The target is an Lsr2 family protein from Embleya, possibly a single domain of it. The binding site comprises an exposed β-strand, a neighbouring helix and nearby loops. The starting design is a 66-residue minibinder with a short strand and two helices. All structures and binding outcomes here are computed predictions, and none has been measured.

Target sequence: MARRVITEFVDDIDGKTGAGVQTHTFALDGVHYEIDLGEDTFQTLLDRLGPYFGAARKIGSRSHASGKRPRAAALGPNPADVREWAKKHGIDVNARGRVPNDVIQQYQTEN

Starting binder sequence: SSAFFEFELNFRSGNVELALAFLRTLREVFRELLAAAGGPQGERARRIMRELDQMWRQVERKRKKD

The predicted pose of the binder on its target:
Amino acid sequence: MARRVITEFVDDIDGKTGAGVQTHTFALDGVHYEIDLGEDTFQTLLDRLGPYFGAARKIGSRSHASGKRPRAAALGPNPADVREWAKKHGIDVNARGRVPNDVIQQYQTEN
Amino acid sequence: SSAFFEFELNFRSGNVELALAFLRTLREVFRELLAAAGGPQGERARRIMRELDQMWRQVERKRKKD
């Protein structure tokens, strides 16, 4: 009687196998992690984190708008969307300049 | 395997808000994907989420001392 053992990589989030599941690594502040992701979950992760990668990688080569931040607001949702939402909900926001951080946080809490 | 990103959380250079936002977003994406899958799978992803929470609390704690 023959015995066969088959090893397949499994997506660590949704449990799917075989569909292009690969081991991906990433690092946060020097701490390294590994996670196995299929194509769909990996693409979702990239899409959601993409804005942060652009801002984080380009901070050193861009205008250094000072230690304030401009960058936390730039990494949040689209300011035009936040302003439109605020207008619909009766929140007064200047038409020019940055959307206040507390307005952005309220937008993200309700959406 | 491949390394698809490396993100520096710089607690001392004024990028604390970026670090907090990134950690929150990453955890949220993992949570949303796990919820959509709906199974018992995802132990490694949940472990990573717990570590993100610990890292988030460390960043927030240092920020509050100032």
């Amino acid at each position: 009687m023959a015995r066969r053992v088959i090893t397949e990589f499994v997506d660590d989030i949704d449990g799917k196998t075989g569909a292009g599941v690969q081991t991906h690594t990433f690092a946060l502040d020097g701490v390294h992690y590994e996670i196995d992701l299929g194509e769909d979950t990996f693409q979702t992760l990239l899409d959601r984190l993409g804005p942060y990668f652009g801002a984080a990688r380009k901070i050193g080569s861009r205008s250094h708008a000072s230690g304030k931040r401009p960058r936390a607001a730039a990494l949040g949702p689209n300011p035009a969307d936040v302003r439109e939402w605020a207008k619909k909900h009766g929140i007064d926001v200047n038409a020019r300049g940055r959307v206040p951080n507390d307005v952005i946080q309220q937008y993200q809490t309700e959406n | 395997s491949s390394a698809f990103f490396e993100f520096e959380l710089n607690f001392r250079s004024g990028n604390v808000e970026l670090a907090l936002a990134f950690l929150r977003t990453l955890r949220e994406v993992f949570r949303e994907l796990l919820a959509a899958a709906g199974g018992p799978q995802g132990e490694r992803a949940r472990r990573i989420m717990r570590e993100l929470d610990q890292m988030w609390r460390q960043v927030e704690r240092k920020r509050k001392k100032d």

The starting design is the first lead, and every mutation is in the binder.

## Mutant 1: positions 26 and 55

Leu26 to Met with Met55 to Phe is predicted to leave the binder binding less tightly. Met26 keeps leucine's contact with target Leu49 and adds target Phe26. The rigid Phe55 ring, however, trades hydrophobic target Leu28 for charged Asp29, plausibly a poorer partner. The pose shifts, and binder Phe5 loses its backbone hydrogen bond to target Ala27.

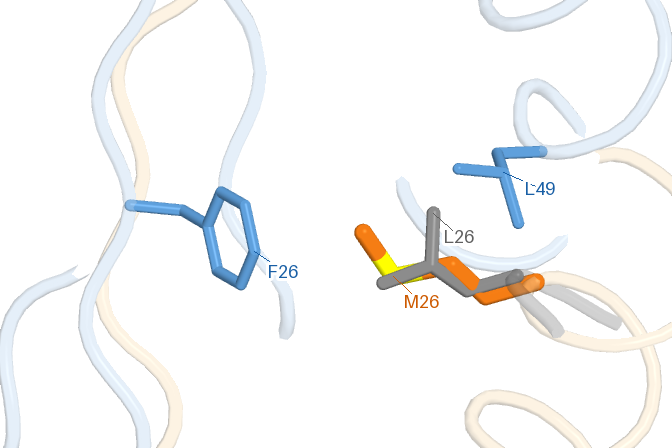
Leu26 to Met near target Phe26 and Leu49, with the old binder overlaid on the new pose (old side chain gray, new orange, target residues blue). Each close-up shows one of several predicted models, with close polar atoms joined by dashes; a bond that most other predictions lack is treated as absent in the text.

## Mutant 2: positions 28 and 44

Glu28 to Asp with Arg44 to Tyr seems binding-neutral in the prediction. Position 28 has little contact to lose. Tyr44, in the second helix, gives up arginine's salt bridge to target Asp12, but packs against Asp12, Glu34 and Ile35 and hydrogen-bonds to the Glu34 backbone. These gains may offset the loss. The lead is unchanged.

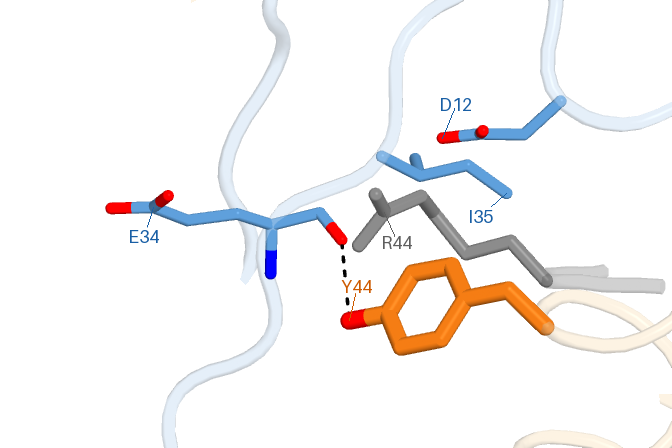
Arg44 to Tyr beside target Asp12, Glu34 and Ile35.

## Mutant 3: positions 1 and 48

Ser1 to Ala with Ile48 to Leu probably impairs binding, according to the model. Ala1 loses serine's contact with target Thr23, while Leu48 meets the same target residues as isoleucine: Phe26, Tyr33 and Ile35. The binder's strand also loses backbone bonds to target Ala27 and Asp29, which neither local change readily explains.

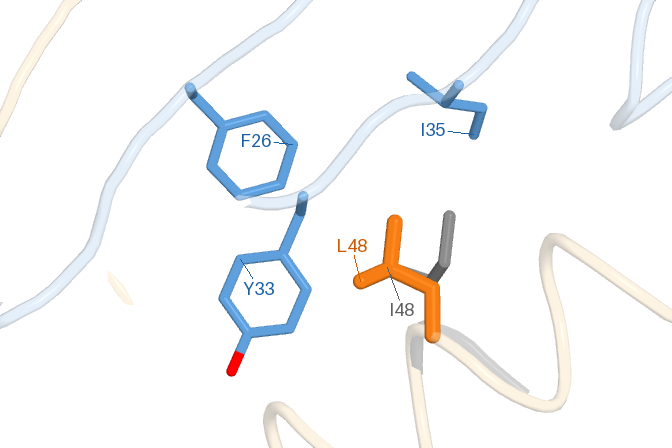
Ile48 to Leu among target Phe26, Tyr33 and Ile35, with the old binder overlaid on the new pose.

## Mutant 4: positions 6 and 18

Glu6 to Ser with Leu18 to Ala leaves the binder with a looser predicted grip. Both side chains shrink, so that position 6 leaves target Ala27 and position 18 leaves target Tyr52. The pose moves and the strand pairing rearranges, perhaps because these contacts help hold it in register.

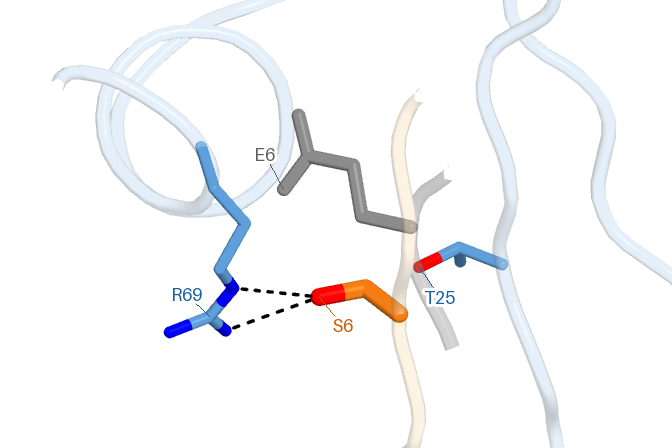
Glu6 to Ser near target Thr25 and Arg69, with the old binder overlaid on the new pose.

## Mutant 5: positions 9 and 48

Leu9 to Arg with Ile48 to Ala seems to hurt predicted binding severely. The mutant has no reliable placement, so only the old contacts offer clues. Leu9 lies against target Asp29, and Ile48 against target Phe26, Tyr33 and Ile35. Alanine may be too small to cover that hydrophobic patch, although the new arginine could also be responsible.

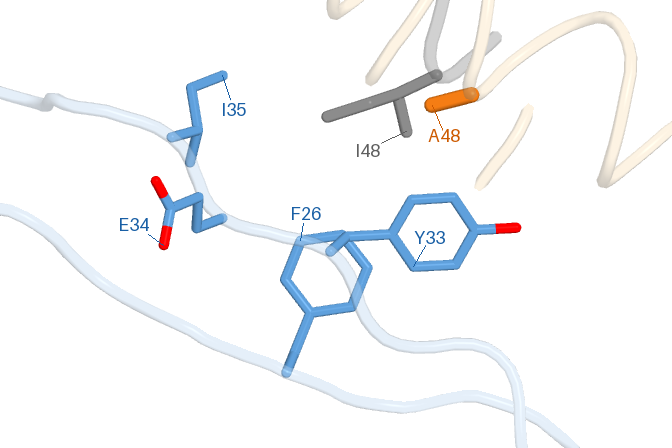
Ile48 to Ala with target Phe26, Tyr33, Glu34 and Ile35.

## Mutant 6: positions 21 and 25

Ala21 to Ile with Thr25 to Tyr is expected to impair binding. Both original residues, in the first helix, pack against and hydrogen-bond to target Tyr52. In the shifted pose, Ile21 makes no lasting contact and Tyr25 turns to target Arg48 and Leu49. The surface facing Tyr52 may have room only for small side chains.

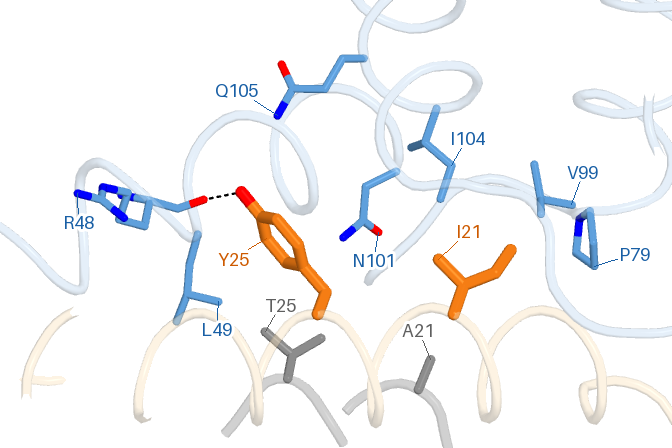
Thr25 to Tyr and Ala21 to Ile, with target residues including Arg48 and Leu49.

## Mutant 7: positions 2 and 7

Ser2 to Pro with Phe7 to Met is predicted to leave the binder binding more tightly. Pro2, which has no backbone NH, gives up serine's bonds to target Thr23 and Thr25. Met7 preserves the backbone pairing with target Ala27 and Asp29, leaves Leu28, and packs against Phe53, Ala56 and loop residues Ala73 to Leu75. Binder Glu6 gains a salt bridge to target Arg69 and a backbone bond to Ala73.

Flexible methionine may let this target loop settle over the strand, though its effect cannot be separated from proline's. This mutant becomes the current lead.

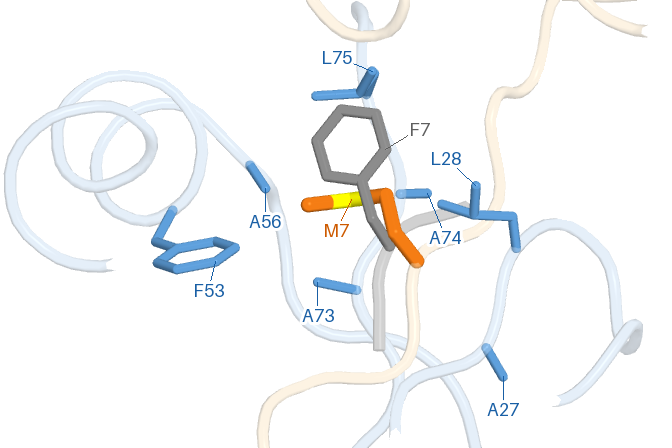
Phe7 to Met near target Phe53, Ala56 and Ala73 to Leu75, with the old binder overlaid on the new pose.

## Mutant 8: positions 4 and 6

Phe4 to Met with Glu6 to Asp seems to hurt binding in the model. In the current lead, Phe4 sits among target Phe42, Leu45, Leu46, Leu49 and Phe53, whereas Met4 only skims the target strand. Asp6 keeps the negative charge but loses the salt bridge to target Arg69. Aromatic bulk and side-chain reach may both matter.

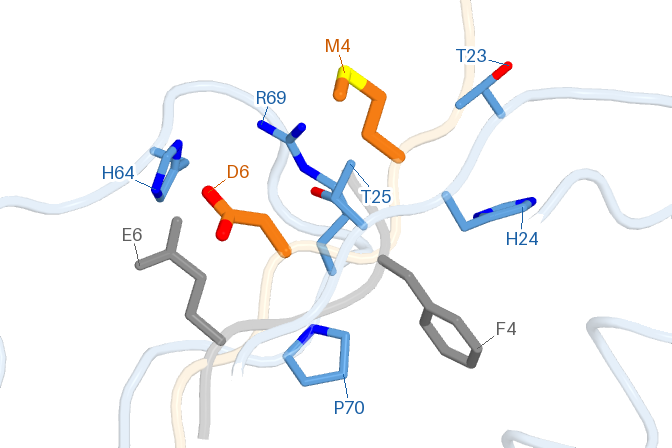
Glu6 to Asp and Phe4 to Met near target Thr25 and Arg69, with the old binder overlaid on the new pose.

## Mutant 9: positions 15 and 41

Asn15 to Pro with Gln41 to Asn probably weakens the modelled binding. Pro15 exchanges a hydrogen bond to target Gln108 for contact with Ile59. The shorter Asn41 touches target Gly15 but loses glutamine's bond to the Ile13 backbone. Binder Glu6 and Met7 also lose contacts with target Ala73 to Leu75, which may add to the cost.

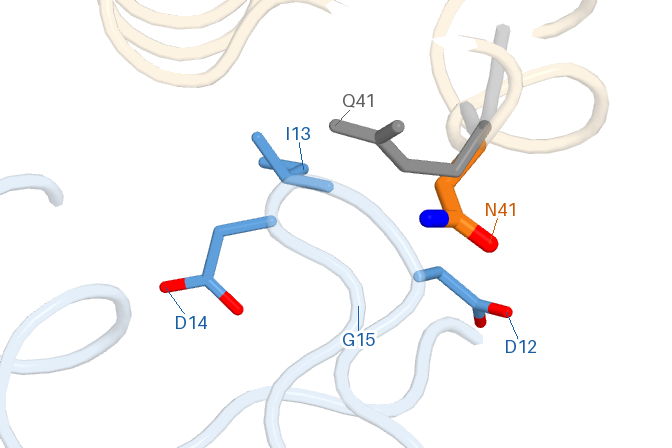
Gln41 to Asn beside target Asp12 to Gly15, with the old binder overlaid on the new pose.

## Mutant 10: positions 1 and 44

Ser1 to Arg with Arg44 to Ala leaves predicted binding much weaker. Arg1 loses serine's hydrogen bond to the target Thr23 backbone. Ala44 still touches target Asp12, but loses the salt bridge and the contact with Ile35. Tyrosine is tolerated here in mutant 2, so position 44 may need size more than charge.

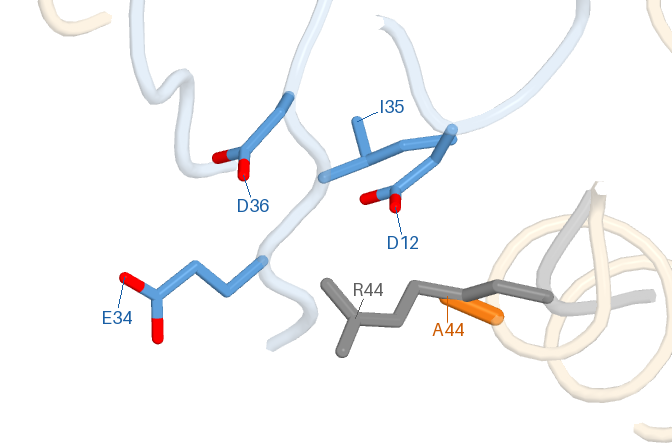
Arg44 to Ala beside target Asp12, Glu34, Ile35 and Asp36.

## Mutant 11: positions 7 and 9

Met7 to Phe with Leu9 to Lys seems to hurt predicted binding badly. The restored Phe7 touches only target Leu28, losing the backbone pairing and the loop contacts. Lys9 loses leucine's hold on target Leu28 and Asp29, and the pose shifts. Phe7 pairs normally in the starting design, so suspicion also falls on lysine. Together with mutant 5, this suggests that position 9 tolerates a positive charge poorly.

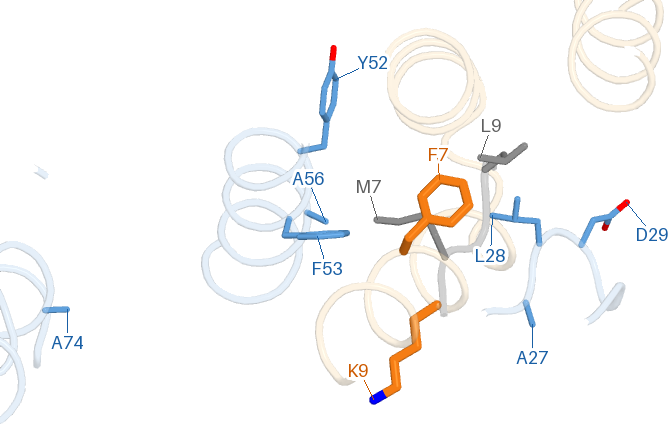
Met7 to Phe and Leu9 to Lys, with target residues including Ala27, Leu28, Asp29 and Phe53.

## Mutant 12: positions 3 and 13

Ala3 to Tyr with Ser13 to Glu probably improves binding, by the model's estimate. Ala3 touches only target Pro70, but Tyr3 also reaches Thr25, His32 and Arg69 and hydrogen-bonds to His32. Its ring may help tie the target's sheet to the loop. Where Ser13 grazes target Pro79, Glu13 packs against Ile59 and bonds through its backbone to Arg57. Either mutation could supply the gain, and both enter the current lead.

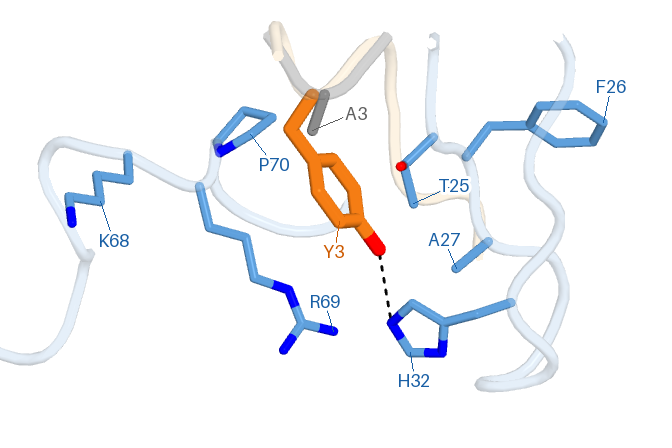
Ala3 to Tyr among target Thr25, His32, Arg69 and Pro70.

## Mutant 13: positions 6 and 18

Glu6 to Gly with Leu18 to Phe is predicted to leave the binder binding far less tightly. Gly6 loses the salt bridge to target Arg69 and the backbone bond to Ala73, and its flexibility may loosen the strand. Phe18 trades target Leu75 for Tyr52 and Ala56. The pose shifts, and binder Tyr3 loses target Thr25 and Arg69.

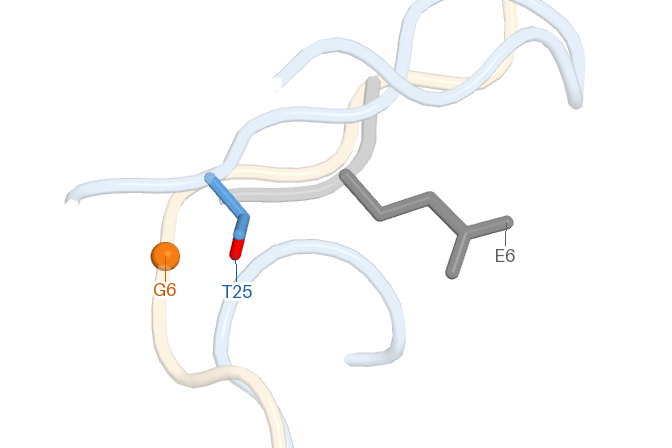
Glu6 to Gly near target Thr25, with the old binder overlaid on the new pose.

## Mutant 14: positions 5 and 25

Phe5 to Asp with Thr25 to Asp seems very damaging to predicted binding. Phe5 packs against target Phe26, Leu28 and Phe53. As the pose shifts, Asp5 leaves this cluster for hydrogen bonds to target His24 and Thr25. Asp25 retains threonine's contacts with target Tyr52, so placing a charge at the hydrophobic position 5 is the likelier cause.

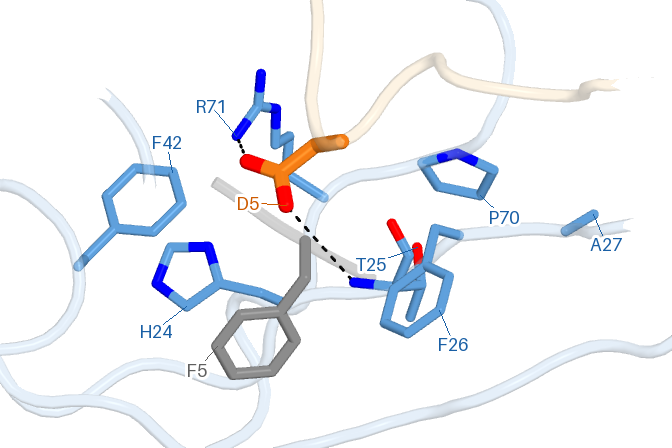
Phe5 to Asp near target His24, Thr25 and Phe26.

## Mutant 15: positions 5 and 18

Phe5 to Asp with Leu18 to Phe is expected to impair binding sharply. Asp5 again moves to target His24 and Thr25 in an altered pose, while Phe18 leaves target Leu75 for Tyr52, Ala55, Ala56 and Ile59. The same displacement with a different partner mutation strengthens the case that Phe5 anchors the strand.

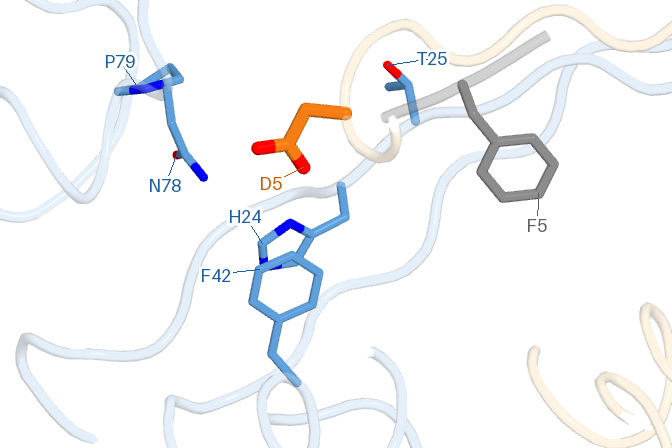
Phe5 to Asp near target His24 and Thr25, with the old binder overlaid on the new pose.

## Mutant 16: positions 18 and 39

Leu18 to Phe with Gly39 to Arg leaves the modelled complex less tightly bound. Phe18 again abandons target Leu75 for the surface around Tyr52, and the pose shifts. Arg39 merely brushes target Asp14 and Gly15, where glycine has no stable contact. The loss is milder than in mutants 13 and 15, suggesting that Gly6 and Asp5 add substantial costs there.

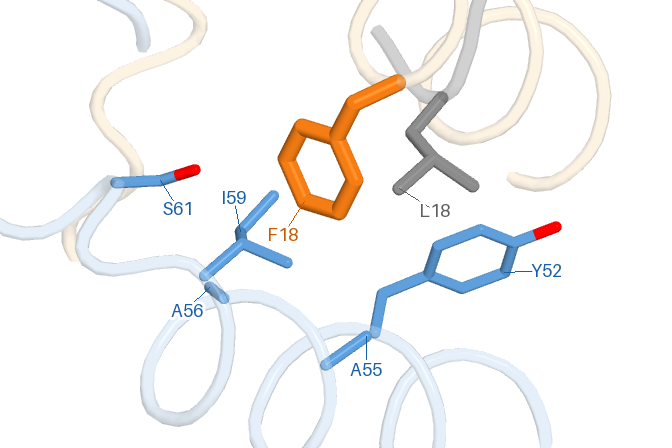
Leu18 to Phe near target Tyr52, Ala55, Ala56 and Ile59, with the old binder overlaid on the new pose.

## Mutant 17: positions 6 and 26

Glu6 to Phe with Leu26 to Arg seems to hurt predicted binding severely. The model cannot place this mutant with confidence. Phenylalanine cannot replace the salt bridge to target Arg69, and arginine brings a charge where Leu26 meets hydrophobic target Leu49. Either could account for the result.

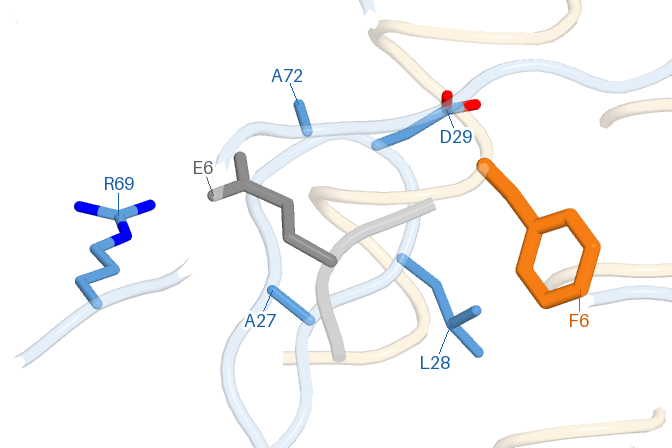
Glu6 to Phe near target Ala27, Arg69 and Ala72, with the mutant overlaid on the earlier design's pose.

## Mutant 18: positions 6 and 39

Glu6 to Gly with Gly39 to Arg probably impairs binding greatly, the model suggests. Position 39 makes no lasting contact as either residue. Gly6 again loses target Arg69 and Ala73, the pose moves, and binder Tyr3 leaves target Arg69 and Pro70. Since Arg39 also occurs in the milder mutant 16, losing Glu6 is the likelier main cause.

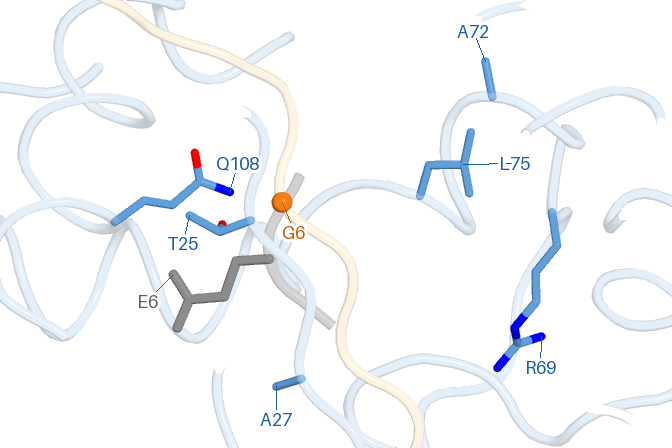
Glu6 to Gly near target Thr25, Ala27, Arg69 and Leu75.

## Mutant 19: positions 6 and 22

Glu6 to Ile with Phe22 to Leu is predicted to leave the binder binding much less tightly. Isoleucine generally suits a strand, but here it loses the links to target Arg69 and Ala73 as the pose shifts. Phe22 spans target Leu49, Tyr52, Phe53 and Leu75, whereas the smaller Leu22 keeps only Tyr52. Both mutations may release the target loop.

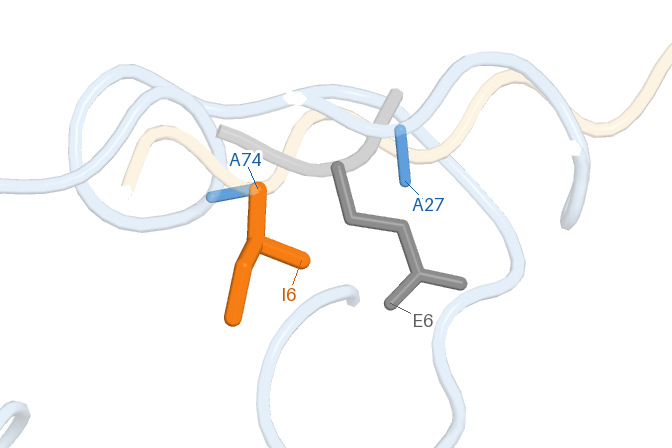
Glu6 to Ile near target Ala27 and Ala74, with the old binder overlaid on the new pose.

## The resulting design

The best design is mutant 12, which carries Ser2 to Pro, Ala3 to Tyr, Phe7 to Met and Ser13 to Glu. It has a confidently modelled interface and is predicted to bind far better than the starting design.

Final binder sequence: SPYFFEMELNFREGNVELALAFLRTLREVFRELLAAAGGPQGERARRIMRELDQMWRQVERKRKKD

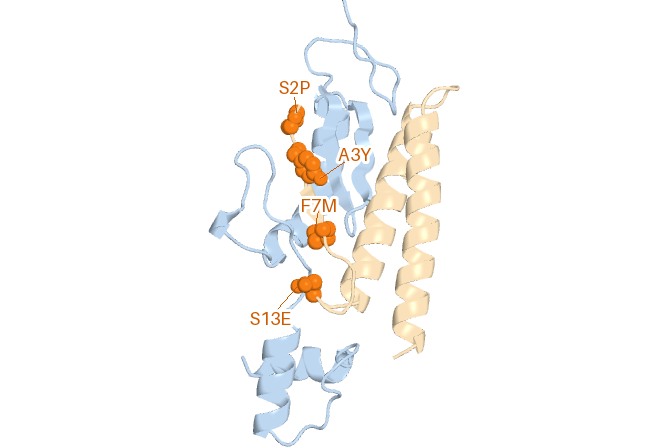
The whole final complex, with the target pale blue, the binder pale orange and side chains that differ from the start as orange spheres.

## What the target favors

Because the mutations come in pairs, individual preferences are inferences. The predictions favor a binder strand paired with target Thr25, Ala27 and Asp29, with aromatic side chains at binder positions 4, 5 and 22 filling the hydrophobic surface around target Leu49 and Phe53. They also favor engaging the target loop from Arg69 to Leu75 through tyrosine at binder position 3, a long acidic side chain at 6, flexible methionine at 7 and leucine at 18.

Elsewhere, the modelled interface prefers small residues at binder positions 21 and 25 against target Tyr52, hydrophobic residues at 9, 26 and 48, and a large side chain at 44 beside target Asp12. The predictions disfavor replacing Glu6, shrinking position 44 or 48 to alanine, and putting a charge at position 5, 9 or 26. New contacts seldom compensate when the strand pairing or the hold on the loop is lost.